Q: The target is acyl carrier protein from Streptomyces: MTQSLFDQVADELVKAFQVDREDITPDSTLEELGLDSLALMELTVRFEDQTGLELPDTEDARLGTRSTLADITAVLGTVLPSGASGSPIFPHQTQPEGTS

The starting binder is an 80-residue minibinder: SDIIKAVDDFNIQFARRAPELSDEQKEKILKYFVRKIKRRKGGGLSEEDKDIIRDFVKSALKNFSDGNAEKILEAIEKLL

Co-folded model of the target and the binder:
């Protein structure tokens, strides 16, 4: 069974930004985790790269460093195909070449 | 100008994170930053503000391969 979108975002924060996993809850904000607006921008571009989808501008989505991870994952979920929330978004390994 | 603070903060964080990012990802992030500044200013940047952003972008290009620098600068200029 694949990880939830929230868990995938949390794992990306751990991997890319060295956040303690135990500090990450749906109610955590980026600011509380010690992350800035650049971290939000990085998460956005990584998501777009992995999915091939375009997210709305973070300002238009009302996302900032005071947004919770629940807010952020909800926005990410809005652009996913219906019923695809269980698909991996941030893989740990490079994907096989045959999946393009 | 009031954007100097935003540019200085972004510059520090961008330089720290750039090794973790591809050139394509870095370009997207620079575009996001410029759009954020324009939105804060209501879409109208003064010539002083534009020069500050241009100088910042030129400095940030050291984090890109030389083959992409002119392309990225041209792309950012379209946003100004």
């Amino acid at each position: 069974m694949t990880q939830s979108l929230f868990d995938q975002v949390a794992d990306e924060l751990v991997k890319a930004f060295q956040v303690d996993r135990e500090d990450i809850t749906p109610d955590s904000t980026l600011e509380e985790l010690g992350l800035d607006s650049l971290a939000l921008m990085e998460l956005t571009v990584r998501f777009e790269d992995q999915t091939g989808l375009e997210l709305p501008d973070t300002e238009d989505a009302r996302l900032g460093t005071r947004s919770t991870l629940a807010d952020i994952t909800a926005v990410l979920g809005t652009v996913l195909p219906s019923g695809a929330s269980g698909s991996p978004i941030f893989p740990h390994q490079t994907q096989p070449e045959g999946t393009s | 100008s009031d954007i100097i603070k935003a540019v200085d903060d972004f510059n520090i964080q961008f330089a720290r994170r750039a090794p973790e990012l591809s050139d394509e990802q870095k370009e997207k992030i620079l575009k996001y930053f410029v759009r954020k500044i324009k939105r804060r200013k209501g879409g109208g940047l003064s010539e002083e503000d534009k020069d500050i952003i241009r100088d910042f972008v030129k400095s940030a290009l050291k984090n890109f391969s030389d083959g992409n620098a002119e392309k990225i600068l041209e792309a950012i200029e379209k946003l100004l």

A: All structures and binding effects here are computed, not measured, and may be mistaken.

Q: The first design is Phe14Val/Lys28Glu. The binder's Phe14 only grazes the target's Leu38, while Lys28 rests against Val45 and forms a salt bridge with Asp49. What happens?

A: Computed binding goes down sharply, and no reliable complex emerges. Glutamate would put a negative charge beside the target's Asp49, and valine may leave a gap in the binder's first helix, but the two effects can't be separated. The starting sequence remains the template.

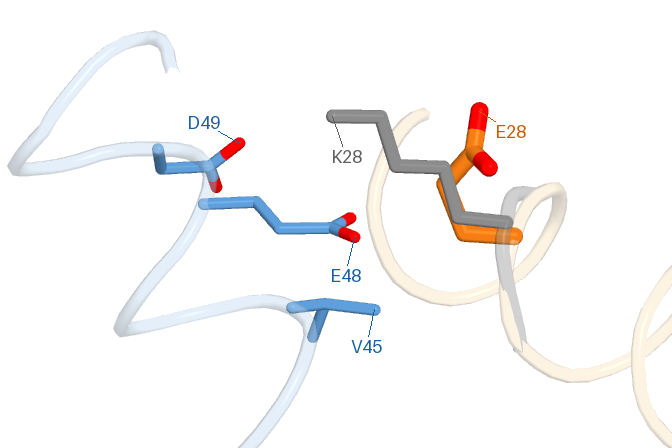
Lys28Glu, overlaid on the template's pose near Val45, Glu48 and Asp49, with the old side chain gray, the new one orange and target residues blue. In every panel, a dashed line is a polar contact in that particular model; the text follows the consensus of the predictions, so the two can differ.

Q: What about Arg17Gln/Phe33Tyr? Arg17 hydrogen-bonds to the backbone of the target's Ala16, lies against Phe17 and Leu38, and pairs with Glu42, close to the like-charged Arg46. Phe33 brushes Met41.

A: This is expected to be a much weaker binder, with no trustworthy placement on the target. Glutamine lacks arginine's reach and charge, and tyrosine adds a hydroxyl near a nonpolar contact. Either could be responsible.

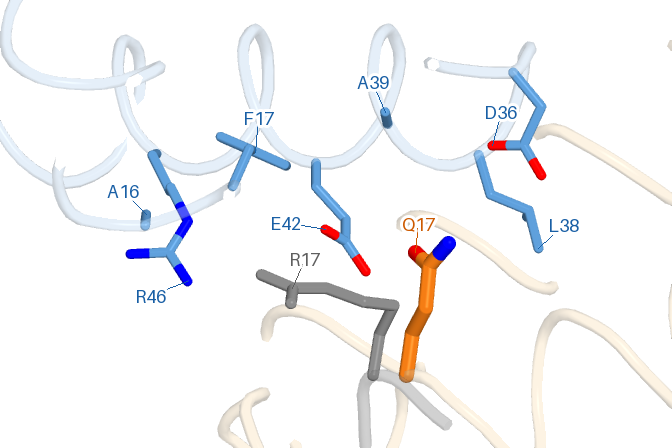
Arg17Gln, with target residues including Ala16, Phe17, Leu38 and Glu42.

Q: Next is Glu20Asp, in the first helix. Glu20 hydrogen-bonds through its backbone to the target's Arg46.

A: Predicted affinity is about the same, so the template stands. Asp20 makes only glancing contact with Arg46, which suggests the original hydrogen bond contributes little.

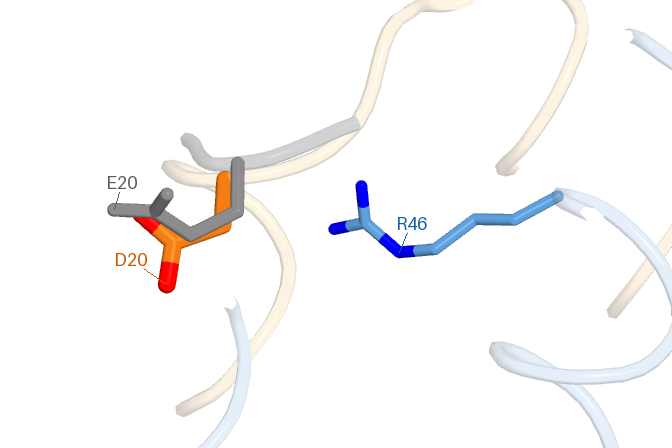
Glu20Asp beside the target's Arg46.

Q: Ile29Ser/Arg39Lys changes the second helix. Ile29 sits among the target's Leu38, Met41, Glu42 and Val45, and Arg39 touches Glu59 and forms a salt bridge with Asp60.

A: Computed binding drops steeply, and the binder finds no convincing position. Small, polar serine would leave that largely hydrophobic patch poorly covered. This is a plausible cause, though a share for Lys39 can't be excluded.

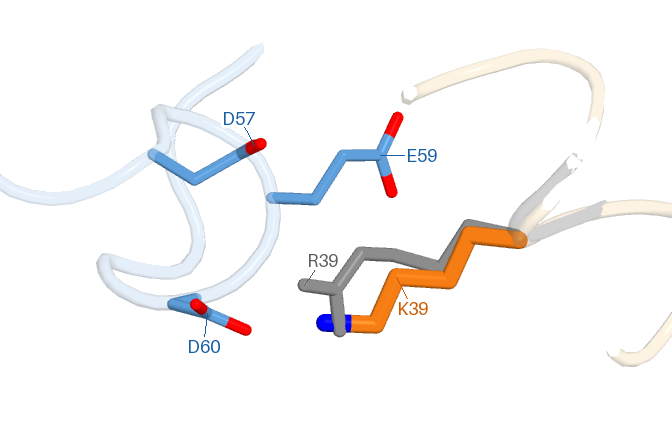
Arg39Lys, overlaid on the template's pose near the target's Asp57, Glu59 and Asp60.

Q: And Gln25Ile/Arg39His? Gln25 touches the target's Val45 and hydrogen-bonds to Asp49, while Arg39 has those same contacts with Glu59 and Asp60.

A: Predicted affinity is higher, and this becomes the template. Ile25 lies against the target's Arg46, and His39 against Asp57. The binder's Gln13 gains a hydrogen bond to the Leu38 backbone, while its Leu21 eases away from Glu42 and its Ile29 from Leu38 and Met41. Isoleucine may suit the nonpolar stem of Arg46, and histidine may fit the acidic loop, but this design can't apportion the credit.

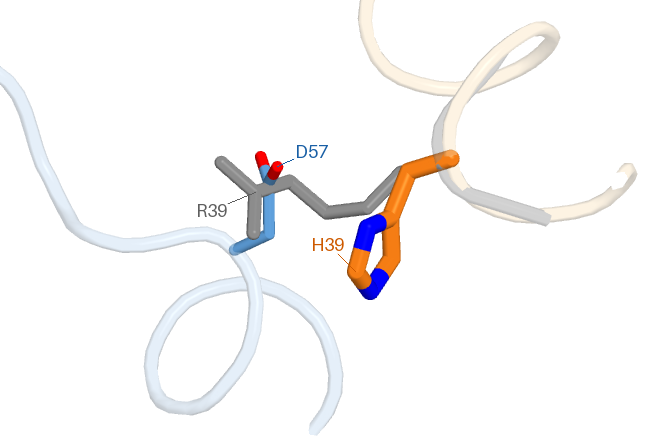
Arg39His near the target's Asp57, with the old binder overlaid on the new pose.

Q: How does Lys28His fare? In this template, Lys28 lies along the target's Val45 and Asp49, forming a salt bridge with the latter.

A: It is expected to be a weaker binder and is set aside. His28 still touches Val45 and hydrogen-bonds to Asp49, and the binder's Tyr32 gains hydrogen bonds to the target's Thr58. The stiff, polar ring may cover this surface less well than lysine's hydrocarbon stem, while also giving up the charge pairing.

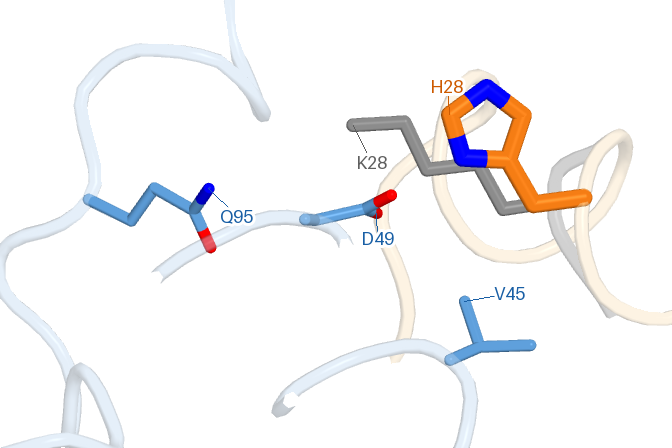
Lys28His with the target's Val45, Asp49 and Gln95.

Q: Phe10Tyr adds a hydroxyl in the first helix, where Phe10 presses against the target's Leu38 and Met41. What follows?

A: Computed binding goes down a long way. Tyr10 keeps the contact with Met41 but loses Leu38. The site probably lacks room or a polar partner for the hydroxyl, displacing the ring.

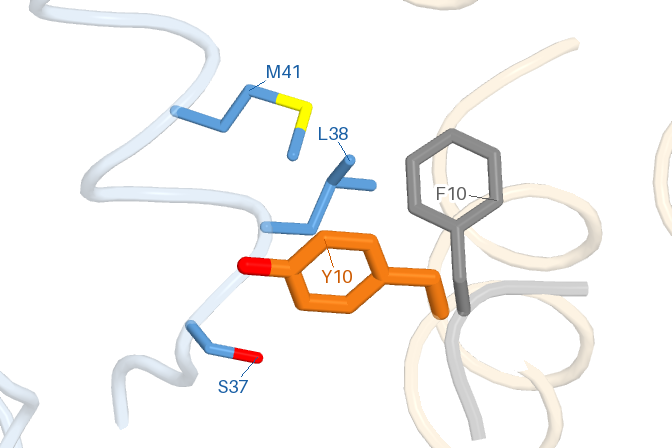
Phe10Tyr with the target's Ser37, Leu38 and Met41.

Q: Then comes Leu21Phe, in the loop after the first helix. Leu21 just skims the target's Glu42 and Arg46.

A: Predicted affinity is far lower. Phe21 settles against Glu42, and the binder's Arg17 loses both its salt bridge to that residue and its hydrogen bond to the Ala16 backbone. The bulky ring seems to crowd the arginine out, so a peripheral mutation can disturb a neighbor's contacts.

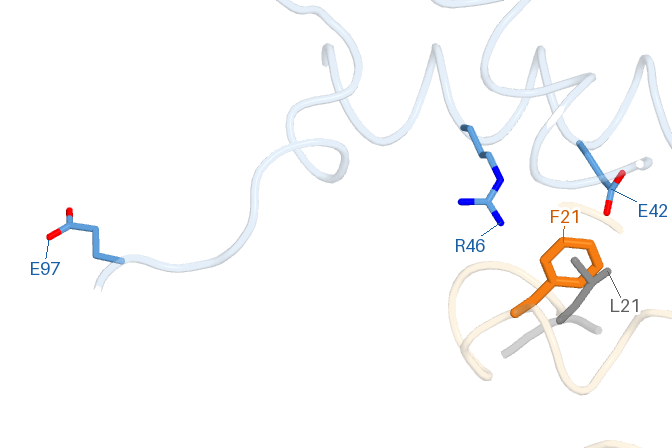
Leu21Phe with the target's Glu42, Arg46 and Glu97.

Q: What does Lys36Arg do? Lys36, in the second helix, currently forms a salt bridge with the target's Asp60.

A: Computed binding is essentially unchanged, and the template keeps lysine. Arg36 preserves the salt bridge and also leans against Asp60. Either long, positive side chain appears to serve here.

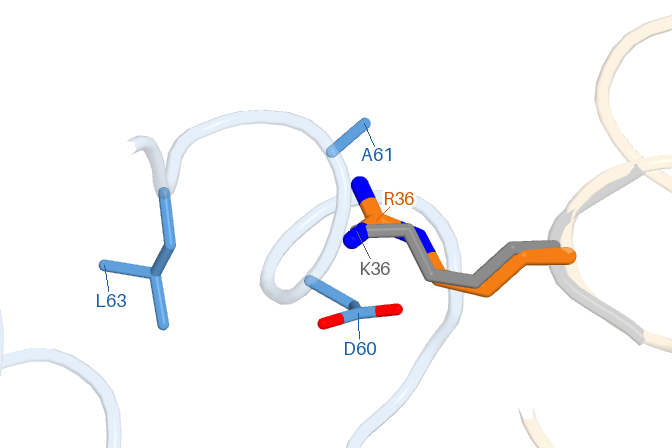
Lys36Arg with the target's Asp60, Ala61 and Leu63.

Q: Consider Phe10Trp/Arg35Lys. Phe10 covers the target's Leu38 and Met41, and Arg35 has no consistent contact with the target.

A: The result is expected to be a far weaker binder. Trp10 still touches Leu38 and Met41, Lys35 has no consistent partner either, and the binder's Lys36 now reaches Met41. These contacts don't explain the loss. Tryptophan may be too large for the site, but it isn't tested alone.

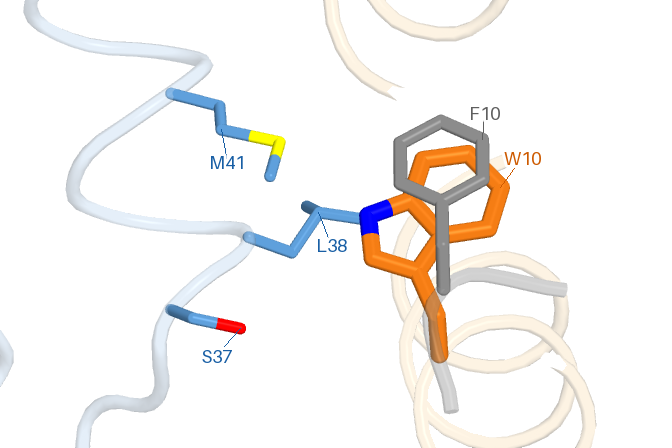
Phe10Trp with the target's Ser37, Leu38 and Met41.

Q: In Phe33Met/Lys36Ile, the outgoing Phe33 rests on the target's Met41, and Lys36 pairs with Asp60. How does that turn out?

A: Computed binding falls greatly. Met33 still meets Met41, but Ile36 scarcely reaches Asp60 and cannot form a salt bridge. New contacts elsewhere, from the binder's Ile29 to Leu38 and its Arg35 to Glu48 and Asp57, don't compensate. Losing the charge, the aromatic ring or both may be the cause.

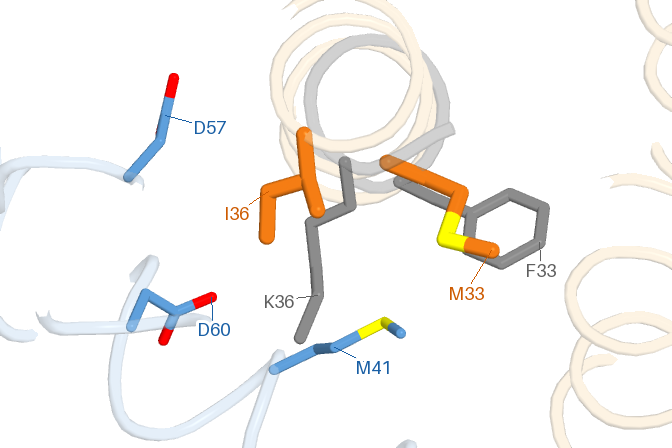
Phe33Met/Lys36Ile with the target's Met41, Asp57 and Asp60.

Q: What about Phe33Val alone, at that same contact with the target's Met41?

A: Predicted affinity is lower. Val33 still touches Met41, so contact alone isn't enough. Valine probably fills less space than the ring does, and its branching is also less favorable in a helix.

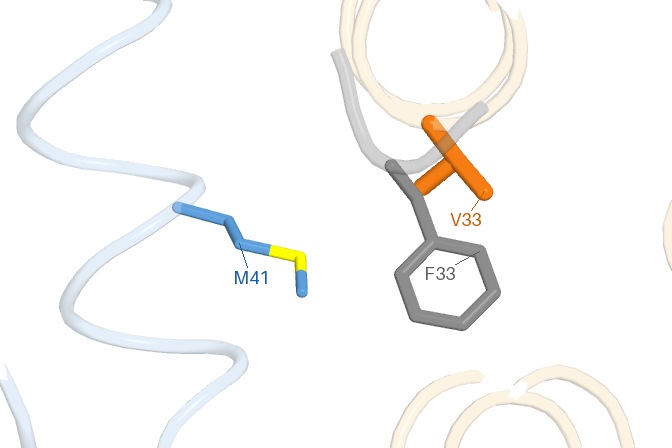
Phe33Val beside the target's Met41.

Q: Ile29Leu swaps one isomer for another. In the template, Ile29 touches the target's Glu42 and Val45.

A: Computed binding goes up, making this the new template. Leu29 keeps those contacts and extends to Leu38 and Met41. The binder's Lys36 also reaches Met41, and its His39 meets Asp60. Leucine branches farther from the backbone, which likely lets it fill this hydrophobic patch more completely.

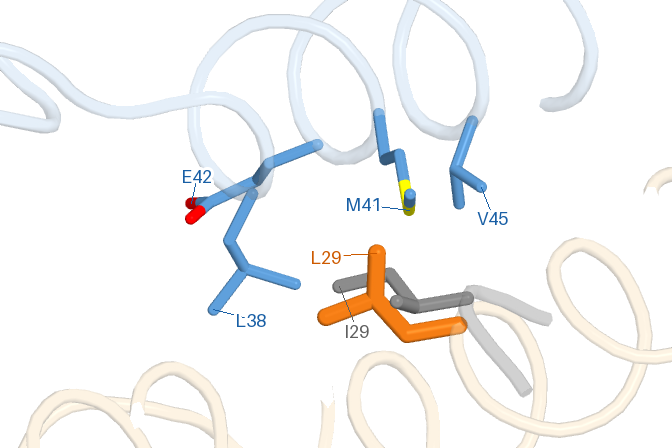
Ile29Leu with the target's Leu38, Met41, Glu42 and Val45.

Q: Next is Arg17Met/Arg35Leu. Arg17 still engages the target's Ala16 backbone, Phe17, Leu38 and Glu42. Arg35 now forms salt bridges with Glu48 and Glu54.

A: Predicted affinity is much lower, and no dependable complex forms. Both replacements are nonpolar and cannot pair with the target's glutamates. Removing these positive charges from an acidic interface is the likely problem, though their separate shares are unknown.

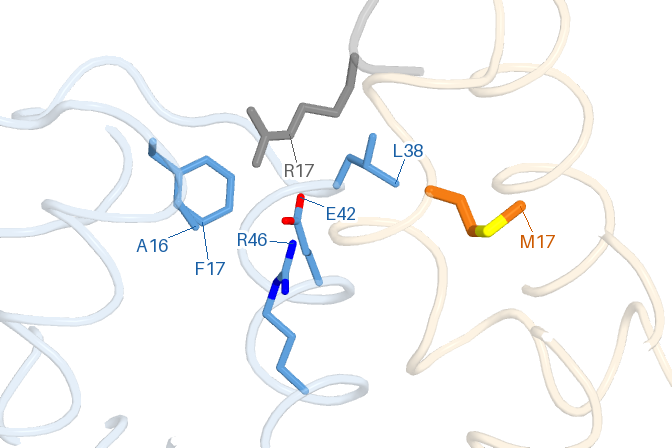
Arg17Met, overlaid on the template's pose near the target's Ala16, Phe17, Leu38, Glu42 and Arg46.

Q: His39Arg restores the starting residue. His39 lies against the target's Asp57 and Asp60, hydrogen-bonding to Asp60. What is the effect?

A: This is expected to be a weaker binder, so histidine stays. Arg39 forms a salt bridge with Asp57 but loses Asp60, and the binder's Lys36 switches its own salt bridge from Asp57 to Glu59. Compact histidine may fit between the aspartates without competing with Lys36. That suggests it contributed to the earlier gain from Gln25Ile/Arg39His.

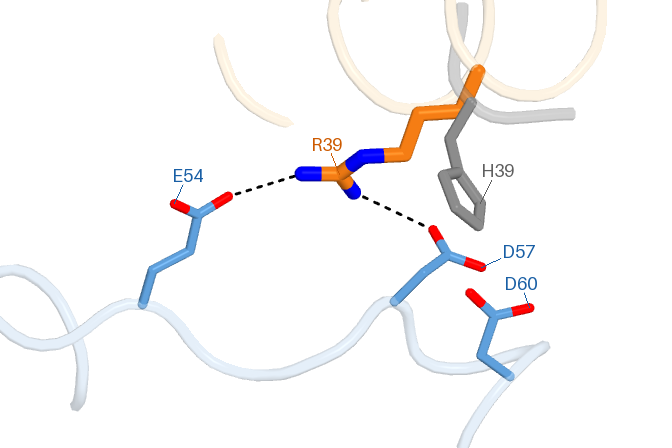
His39Arg with the target's Glu54, Asp57 and Asp60.

Q: And Asp9Glu, in the first helix? Asp9 makes no lasting contact with the target.

A: There is no appreciable change in computed binding, and the template is retained. Glu9 also stays clear of the target and carries the same charge, so presumably little changes at the interface.

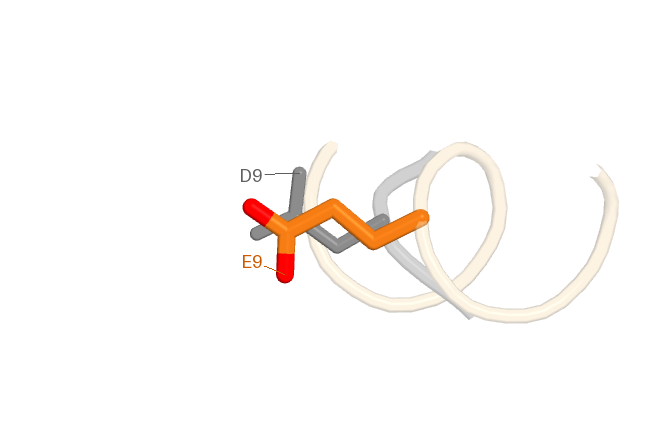
Asp9Glu, with no target residue near enough to be drawn.

Q: What happens with Lys28Leu? Lys28 runs along the target's Val45 and Asp49 and has its salt bridge with Asp49.

A: Predicted affinity is higher, and this design takes over as the template. Leu28 touches both residues without any salt bridge. Nonpolar coverage of Val45 apparently matters more than the charge pair, which fits the poorer showing of polar histidine here. Leucine also favors a helix.

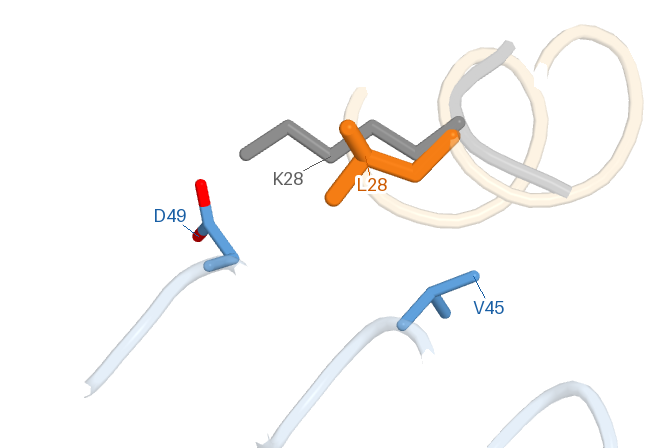
Lys28Leu with the target's Val45 and Asp49.

Q: Arg17Lys keeps the positive charge. Arg17 hydrogen-bonds to the target's Ala16 backbone, touches Phe17 and Leu38, and pairs with Glu42 near Arg46.

A: Computed binding goes down heavily, so arginine stays. Lys17 retains only the contact with Leu38, and the binder's Phe33 loses Met41. Charge alone seems insufficient: arginine's broad guanidinium group can span the Ala16 backbone and Glu42 in a way that lysine's amine probably cannot.

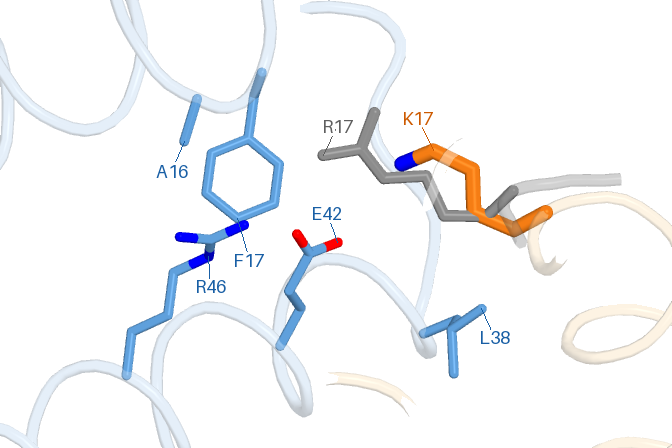
Arg17Lys with the target's Ala16, Phe17, Leu38, Glu42 and Arg46.

Q: Which design is best overall?

A: The one carrying Gln25Ile/Lys28Leu/Ile29Leu/Arg39His. It is expected to be a much stronger binder than the starting design, and its interface is predicted with confidence.

Its sequence is: SDIIKAVDDFNIQFARRAPELSDEIKELLLKYFVRKIKHRKGGGLSEEDKDIIRDFVKSALKNFSDGNAEKILEAIEKLL

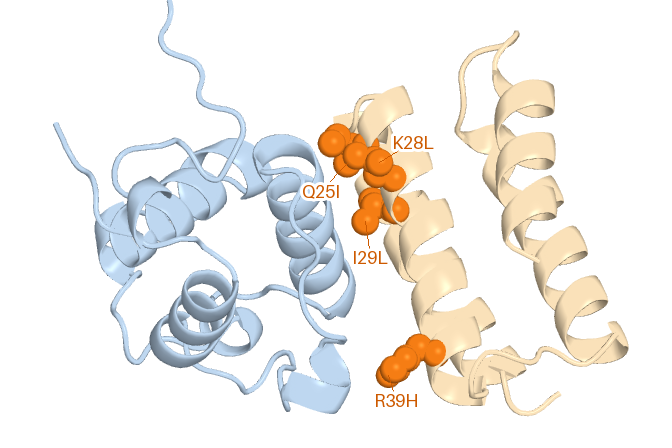
The whole final complex, with the target pale blue, the binder pale orange and the side chains that differ from the start as orange spheres.

Q: What does this target want from a binder?

A: The predictions favor well-fitted nonpolar side chains over the target's Leu38, Met41 and Val45. On the binder, that means phenylalanine at 10 and 33 and leucine at 28 and 29. Tyr32 and Gln13 also contact this helix, though neither is varied, and Ile25 rests on the target's Arg46, with its own contribution unresolved.

Around that patch, they favor specific partners for the target's acidic residues. The binder's Arg17 links Glu42 with the Ala16 backbone, and His39 sits by Asp57 and Asp60. Lysine or arginine serves at 36, while Arg35 and Arg40 add salt bridges whose individual value is untested. Positions 9 and 20 accept either acidic residue.

The predictions argue against a hydroxyl on the ring at 10, a small side chain at 33, histidine at 28, a bulky ring at 21, and replacing Arg17, even with lysine. Nor does every salt bridge earn its place: at 28 and 39, predicted affinity is higher with residues that form none.